The binder covers a patch of loops, short strands and a little helix on protein-L-isoaspartate O-methyltransferase from Hyphomicrobiales. The patch is largely nonpolar, with exposed backbone available for hydrogen bonds and charged side chains alongside.

Target sequence: MRVDRQGLSEGDPTLDAEAVETAAFVLALRAKGYRDKAVLGAMERVPRNLFAPRRFADLSRSDVALPLPYGQTMSAPTTVAAMLVALALEEGMAVYEVGTGSGYVSALLARLGGVVESVERIEALCDAAALRLGQLDVAASIGLGHGDGLLPRRNRERFPRMLVNGALPAFPDTLLERLAPGGRLVGALTVDGFPRLAVVEKNEEGVTTRRLGTSLRIAPLVMR

The starting design is a helical minibinder of 64 residues: MSEKEELLEEFEQFFEMNGEDAIDLYEKAIRAILDFDEGESDEEFVELLRRRFEELKEEYERRQ

Co-folded model of the target and the binder:
Amino acid sequence: MRVDRQGLSEGDPTLDAEAVETAAFVLALRAKGYRDKAVLGAMERVPRNLFAPRRFADLSRSDVALPLPYGQTMSAPTTVAAMLVALALEEGMAVYEVGTGSGYVSALLARLGGVVESVERIEALCDAAALRLGQLDVAASIGLGHGDGLLPRRNRERFPRMLVNGALPAFPDTLLERLAPGGRLVGALTVDGFPRLAVVEKNEEGVTTRRLGTSLRIAPLVMR
Amino acid sequence: MSEKEELLEEFEQFFEMNGEDAIDLYEKAIRAILDFDEGESDEEFVELLRRRFEELKEEYERRQ
């Protein structure tokens, strides 16, 4: 329970500083034009500093990408916000995430009400993400798997929402086949050397259309 | 690879990922790297990081 402002603030200055940093974080996102209440609410409630490497904890809420082990990347908050707004996840929807990374976006997807299946190619990152996510009240909504999320899977489950946490030259057909009719995939595609937000929609007849958005600061998805 | 070589690579990765934003935050990034090293930092390593920062900043500015 958070303490009130009228001298009932508990004697832990780190809790007060955390609240100030959280408010500044959300205000900075608003100032950059991100005003979706659900996305901002999820980003307010998921402690990004829990997911940042300890060495970069003081930078966790700055609008920068952070290094993760094994050459991986935790995308900047505005990149995350842009992708989540484009995804338009609604309460109760199943969502497939490729590239768990730190687990930060997995937690946000669950906070938005998603039933999350997230796949991470690097076992050590997957294990670390599981430990972090286990500290959160949304952990039961998140299933983690170790594997290559781009490869065909024996489970032929289709998803109304899919998110790819890294830039690709193209989305593989095997991934697109897993998008449910009426569904939406959000990721990034590299065009002329620059990643751009990409949204793929599949209509009820199974026809996919793709649109490219703004330039997006996001690392390549490591496929090997 | 030594621990210091790994820290240098993380610093370079941070700068490469973030460009202009890393320029504004470089002192926090250097401090994050040095504080994780558990104690007093080697003056030579501190100078190496600062020199590397200046090189990366110049490279970024040339691309603009």

All structures and binding outcomes described here are computed, and none is measured.

At the start, the binder's first helix lays Gln13, Phe14, Met17 and Asn18 along the target's stretch from Val64 to Pro67. From the second helix, Leu25 and Lys28 rest on target Leu59, while Asp21 pairs with target Arg217. Binder Leu7, Glu10, Ala32 and Phe36 gather around target Arg55. Each round alters the working design, meaning the best so far, and is judged against it.

In round 1, changing phenylalanine 36 to aspartate is likely an improvement. Phe36, in a binder loop, lies against target Arg55. The aspartate makes no lasting contact of its own, but the backbones of binder Ala32 and Ile33 now form hydrogen bonds with that arginine. Removing the ring may let the arginine approach, and a negative charge plausibly suits its surroundings. Asp36 is carried forward.

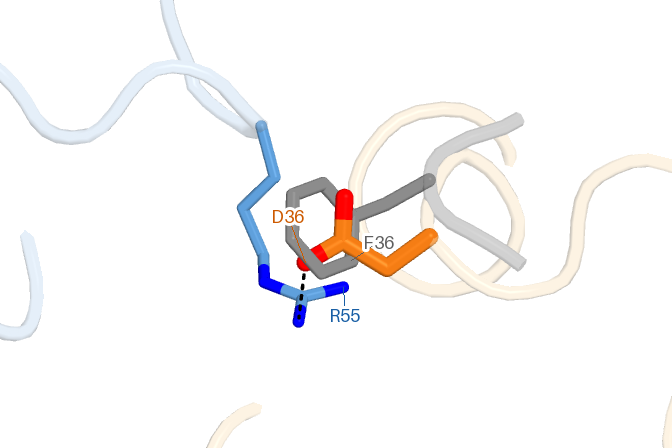
Phenylalanine 36 to aspartate beside target Arg55, with the old side chain gray, the new one orange and the target residue blue. These views use one predicted model apiece and draw its polar contacts as dashes; the text counts only contacts that most of the models share.

Round 2 grafts methionine 17 to valine onto the working design, which loosens its predicted grip. Met17 reaches from the first helix to target Ala65, Leu66, Pro67 and Thr73, whereas valine touches only Ala65. Binder Ala32 also loses its hydrogen bond to target Arg55. In this arrangement valine seems too short to cover the same surface, and Met17 stays.

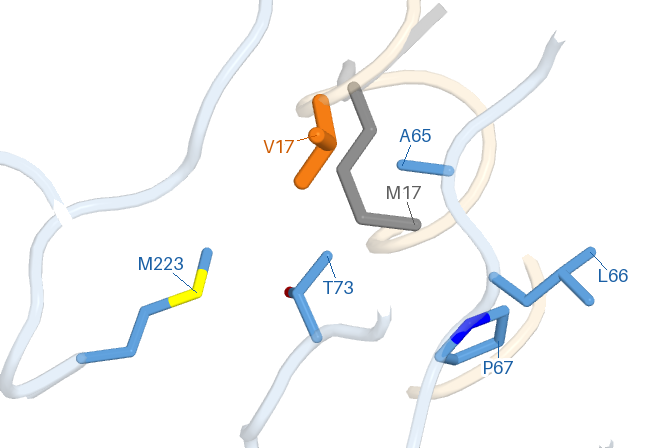
Methionine 17 to valine, with target Ala65, Leu66, Pro67 and Thr73.

In the round 3 variant, with phenylalanine 14 to valine and aspartate 21 to tyrosine, predicted recognition of the target is far poorer. Beforehand, Phe14 sits against target Leu59, Val64 and Pro67, and Asp21 forms a salt bridge with target Arg217 despite the like charge of nearby target Asp63. The variant cannot be placed reliably, so its contacts are unknown. Lost nonpolar bulk, the lost charge pair or both could be responsible. Neither substitution is kept.

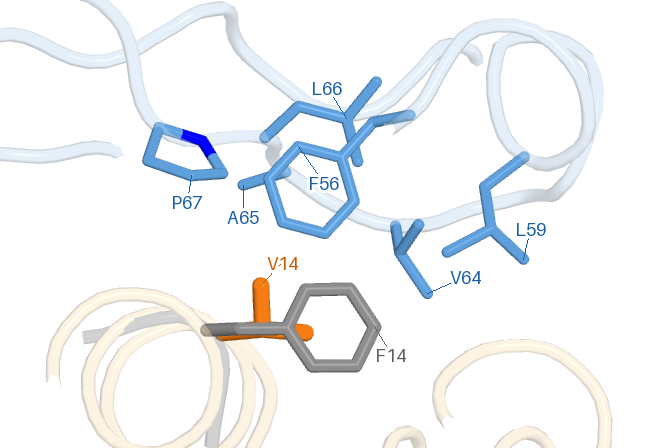
Phenylalanine 14 to valine, with target residues including Leu59, Val64 and Pro67.

Should lysine 28 be changed to glutamate, as in round 4, recognition is expected to deteriorate. Either side chain leans from the second helix onto target Leu59. Around target Arg55, binder Leu7 gains a contact and Ala32 loses its hydrogen bond. The charge reversal may be unwelcome because target Asp58 lies close by. Lys28 remains.

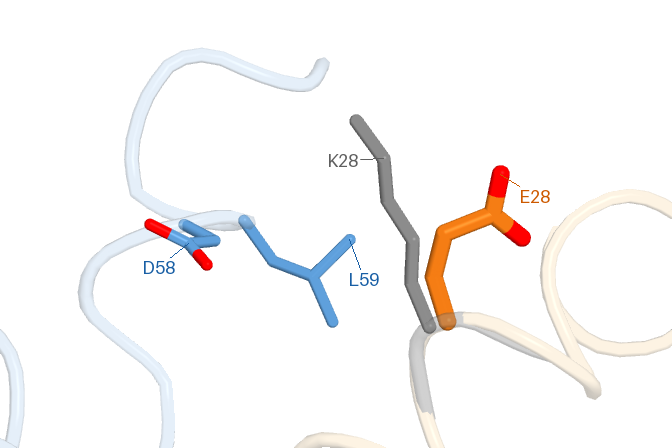
Lysine 28 to glutamate, with target Asp58 and Leu59.

In round 5, alanine 29 to phenylalanine is a predicted improvement. The alanine, on the second helix, only grazes target Leu59, while the ring settles against target Phe56, Leu59 and Pro67. It appears to fill a nonpolar space that alanine leaves open. The gain comes even though binder Phe14 leaves target Leu59 and binder Ala32 and Ile33 give up their hydrogen bonds to target Arg55. Phe29 joins the working design.

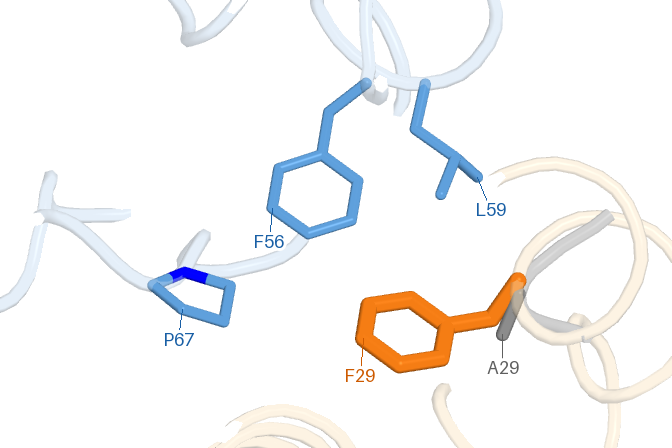
Alanine 29 to phenylalanine, with target Phe56, Leu59 and Pro67.

Introducing aspartate 36 to glutamate in round 6 leaves the modelled grip about the same. With Phe29 present, Asp36 now lies against target Arg55 and forms a salt bridge with it. Glutamate does both too, and binder Ile33 picks up target Phe56. The flexible arginine seems able to meet an acid of either length. Asp36 is retained.

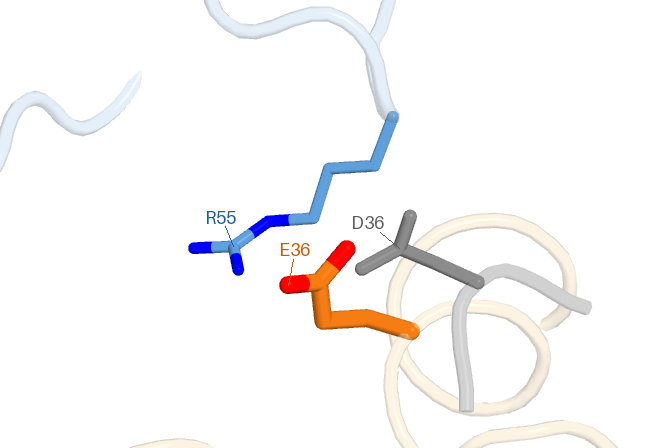
Aspartate 36 to glutamate, with target Arg55.

In round 7's aspartate 36 to tyrosine variant, computed recognition is far poorer. The contact and salt bridge with target Arg55 disappear, tyrosine finds no stable partner, and the binder sits differently on the target. Taken with round 1, this suggests that an acid suits the position better than an aromatic ring. The tyrosine is dropped.

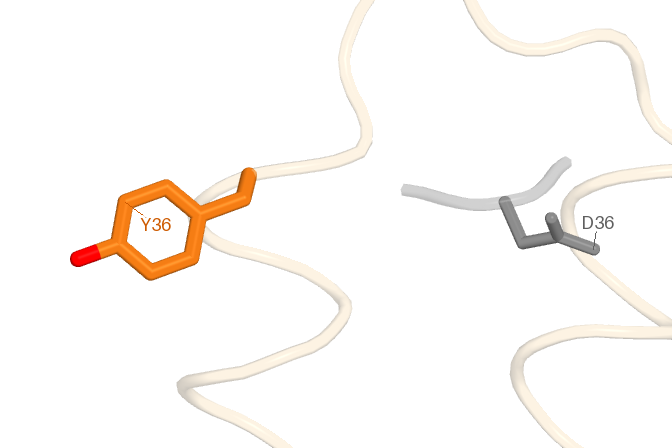
Aspartate 36 to tyrosine, with the old binder laid onto the new pose and no target residue near enough to draw.

If phenylalanine 14 goes to isoleucine and lysine 28 to valine, as in round 8, recognition is predicted to deteriorate. Ile14 keeps target Pro67 but trades Val64 for Phe56, and Val28 still meets target Leu59. Binder Leu25 loses target Leu59 and Val64, while binder Phe29 moves from target Pro67 to Val64. The nonpolar cluster seems to rearrange into a poorer fit, though neither substitution can be blamed alone. Both are set aside.

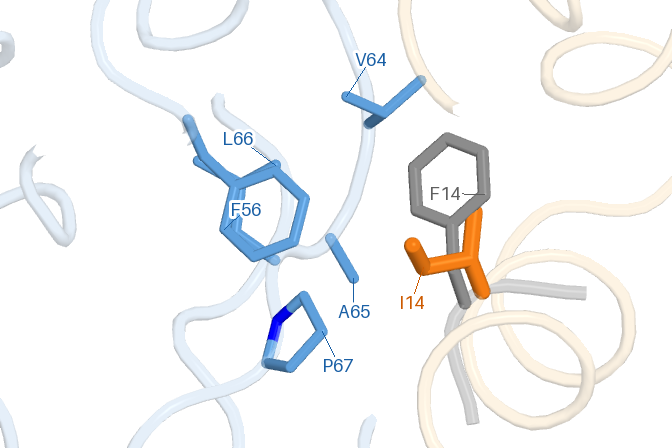
Phenylalanine 14 to isoleucine, with target residues including Phe56, Val64 and Pro67.

In round 9, methionine 17 to valine is likely an improvement. In the current working design, Met17 touches target Ala65, Thr73 and Ala219 and makes a backbone hydrogen bond to Arg217. Valine instead nestles against the target loop of Arg217, Ile218 and Ala219. Binder Gln13 leaves target Pro67 and moves its hydrogen bond from the backbone of Gln72 to that of Gly71. Binder Asp21 and Ile33 gain close contact with target Arg217 and Phe56, respectively.

Only Phe29 distinguishes this background from that of round 2, where the same substitution fares worse. The ring probably reseats the binder so that a compact side chain fits here. Val17 is carried forward.

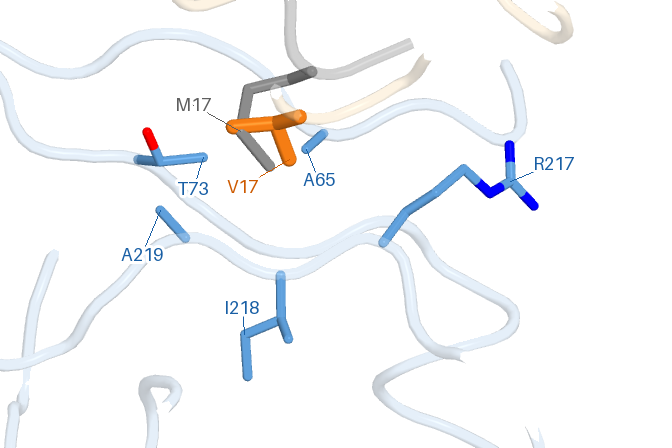
Methionine 17 to valine, with target Ala65, Thr73, Arg217, Ile218 and Ala219.

Grafting glutamine 13 to leucine onto the working design in round 10 leaves its predicted grip essentially unchanged. Gln13, on the first helix, forms hydrogen bonds with target Thr73 and the backbone of Gly71, and leucine rests against the same residues. Nonpolar contact may make up for the lost bonds. Gln13 stays.

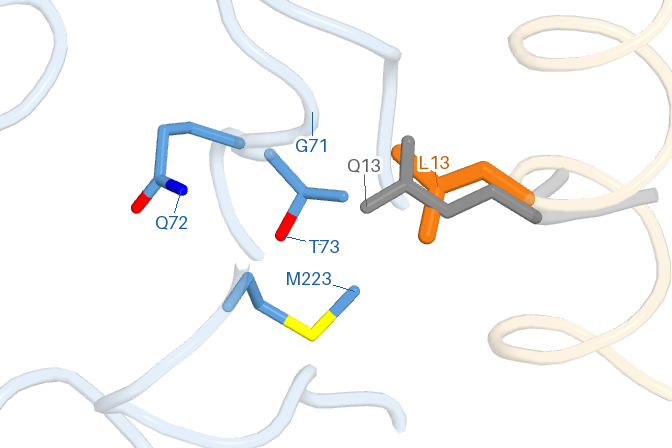
Glutamine 13 to leucine, with target Gly71, Gln72, Thr73 and Met223.

In round 11's aspartate 21 to alanine variant, modelled recognition is intact. The salt bridge to target Arg217 goes, and alanine merely brushes target Asp63, Val64 and Arg217, while binder Asp36 gains contact with target Arg55. The bridge may be worth little overall, perhaps because it also holds an acid near target Asp63. With no clear gain, Asp21 is kept.

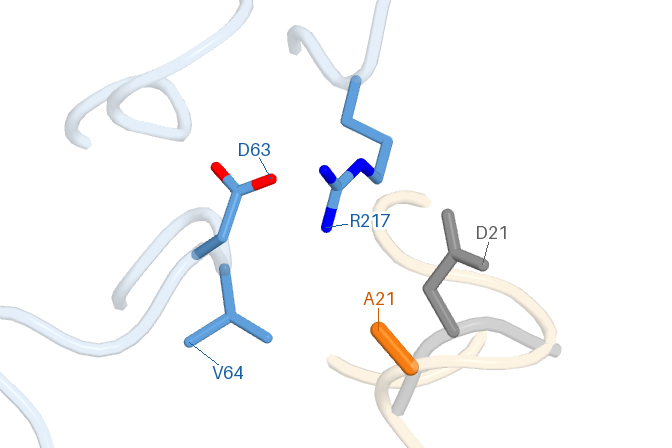
Aspartate 21 to alanine, with target Asp63, Val64 and Arg217.

Should valine 17 go to phenylalanine and lysine 28 to alanine, as in round 12, recognition is expected to deteriorate sharply. Position 17 loses the target loop from Arg217 to Ala219, and position 28 loses target Leu59. The binder shifts, its Gln13 no longer bonding to target Gly71 and its Asp21 no longer pressed against target Arg217. The ring may be too large or the alanine too short, but the pair cannot separate these explanations. Neither is adopted.

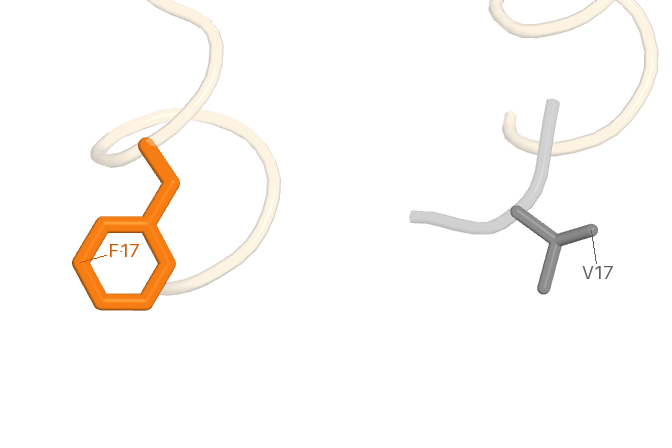
Valine 17 to phenylalanine, with the old binder laid onto the new pose and no target residue near enough to draw.

In round 13, phenylalanine 14 to tyrosine is a predicted setback. Both rings touch target Val64, and binder Gln13 adds a hydrogen bond to the backbone of target Gln72, so the contacts do not explain the loss. One possibility is the cost of placing a hydroxyl in nonpolar surroundings. Phe14 remains.

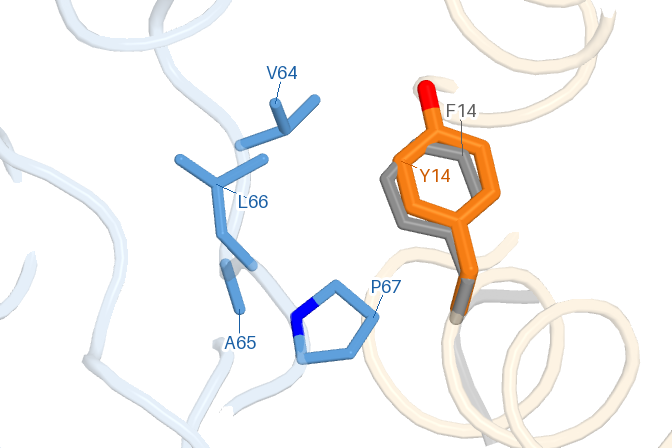
Phenylalanine 14 to tyrosine, with target Val64, Ala65, Leu66 and Pro67.

Round 14 brings leucine 25 to lysine and leucine 56 to isoleucine into the working design, improving its computed grip. Leu25 touches target Leu59 and Val64, whereas lysine keeps only Leu59. Binder position 56, on the third helix, has no persistent target contact before or after. The contacts offer no clear reason for the gain. Added positive charge might suit nearby target acids, or isoleucine might adjust the binder's own fold. Both substitutions are carried forward, with the credit unresolved.

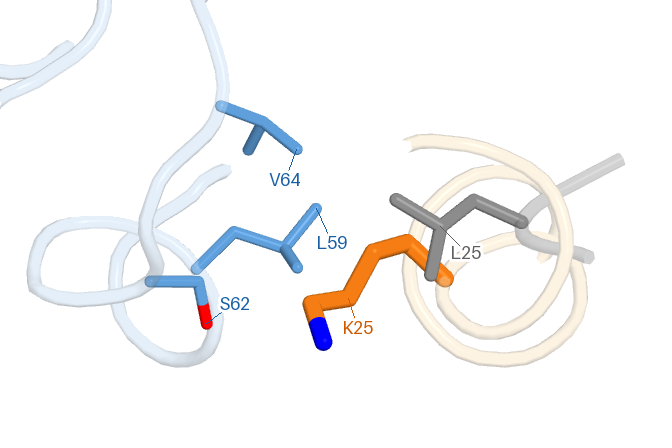
Leucine 25 to lysine, with target Leu59, Ser62 and Val64.

In round 15's phenylalanine 14 to tyrosine variant, predicted recognition is poorer. The ring again keeps target Val64, while binder Val17 gains target Ala65 and binder Ile33 loses target Phe56. A loss in both backgrounds, with different side effects, supports the inference that the hydroxyl itself fits badly. Phe14 stays.

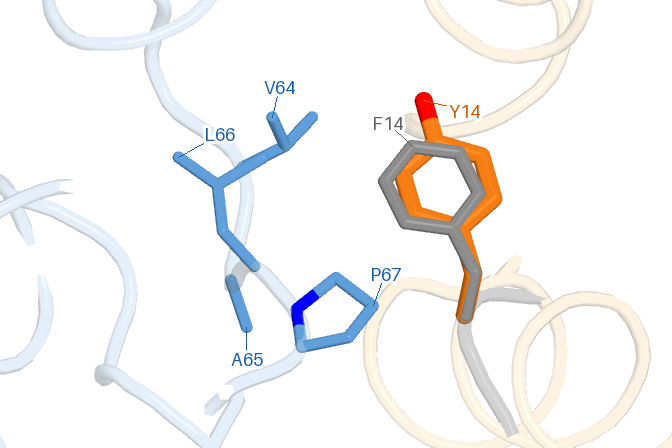
Phenylalanine 14 to tyrosine, beside the target stretch from Val64 to Pro67.

If glutamine 13 is changed to leucine, as in round 16, recognition is expected to continue much as before. The hydrogen bonds to target Gly71 and Thr73 give way to a nonpolar contact with Thr73 alone. As in round 10, these bonds appear replaceable. The working design keeps Gln13.

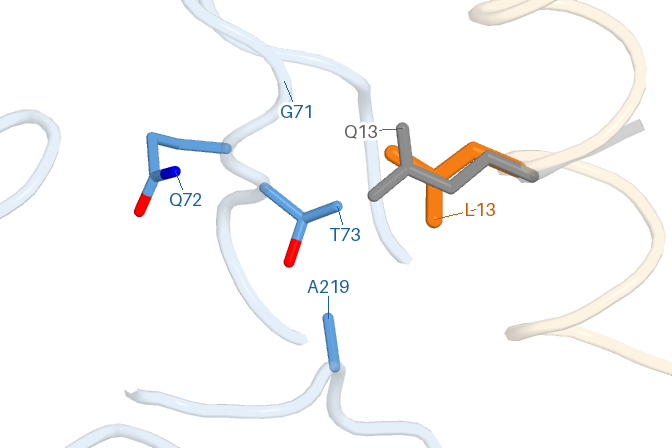
Glutamine 13 to leucine, with target Gly71, Gln72, Thr73 and Ala219.

In round 17, serine 2 to threonine is likely a wash. Neither side chain engages the target from this loop at the binder's amino terminus, so an extra methyl group presumably has little to act on. Ser2 is retained.

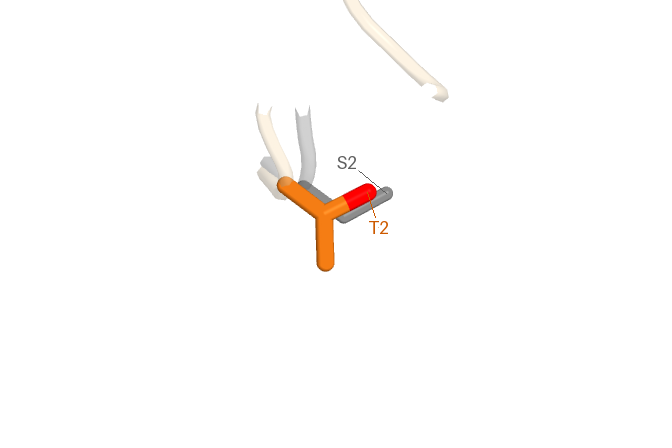
Serine 2 to threonine, with no target residue near enough to draw.

Adding glutamate 10 to aspartate and glutamine 13 to leucine in round 18 leaves the predicted grip about level. On the first helix, the shorter Asp10 keeps target Pro67 but loses the salt bridge to Arg55. Leu13 lies against target Gly71 and Thr73 in place of hydrogen bonding to them. Binder Phe14 gains target Pro67, binder Val17 gains target Ala65, and the backbone of binder Ala32 bonds to target Arg55. These gains may offset the lost polar contacts. Neither substitution is kept.

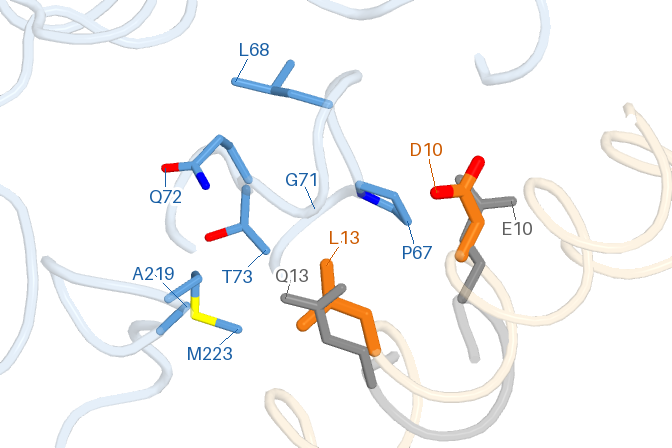
Glutamate 10 to aspartate and glutamine 13 to leucine, with target residues including Pro67, Gly71 and Thr73.

The best design overall is the one from round 14: MSEKEELLEEFEQFFEVNGEDAIDKYEKFIRAILDDDEGESDEEFVELLRRRFEEIKEEYERRQ

It differs from the start by Val17, Lys25, Phe29, Asp36 and Ile56. It is predicted to bind far better than the starting design, and its interface is modelled with confidence.

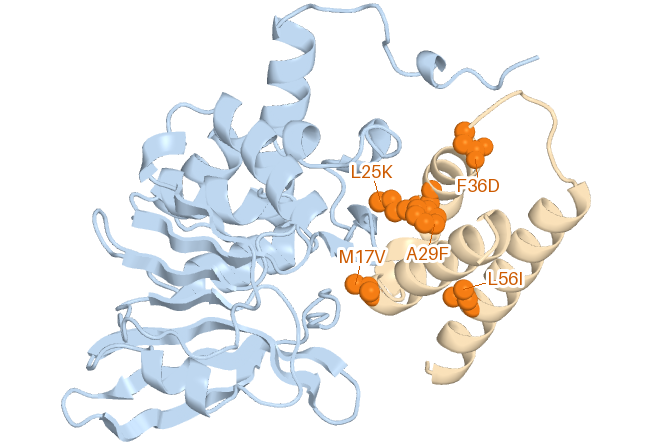
The whole final complex, with the target pale blue, the binder pale orange and the side chains that differ from the start as orange spheres.

The predictions favor a binder built around a closely fitted nonpolar center. Phenylalanine at 29 covers target Phe56, Leu59 and Pro67, with binder Ala32 and Ile33 also against Phe56. Phenylalanine at 14 covers target Val64 and is preferred to tyrosine. Once Phe29 is present, a compact valine at 17 suits the target loop from Arg217 to Ala219. Binder Asn18 bonds to the backbone of target Ala65, though its importance is untested.

Around that center, the predictions favor lysine over glutamate at 28, on target Leu59, and either acid at 36, near target Arg55, although Asp36 holds no steady contact in the final complex. Lysine at 25 is supported only together with Ile56. The polar contacts of binder Gln13 and Asp21 look negotiable, as does the salt bridge of Glu10 in the one combination tried.

The choices to avoid are an aromatic ring at 36, tyrosine at 14 and glutamate at 28. Smaller branched residues at 14, phenylalanine at 17 and short side chains at 28 also accompany weaker predicted binding, but each is tested only alongside another substitution.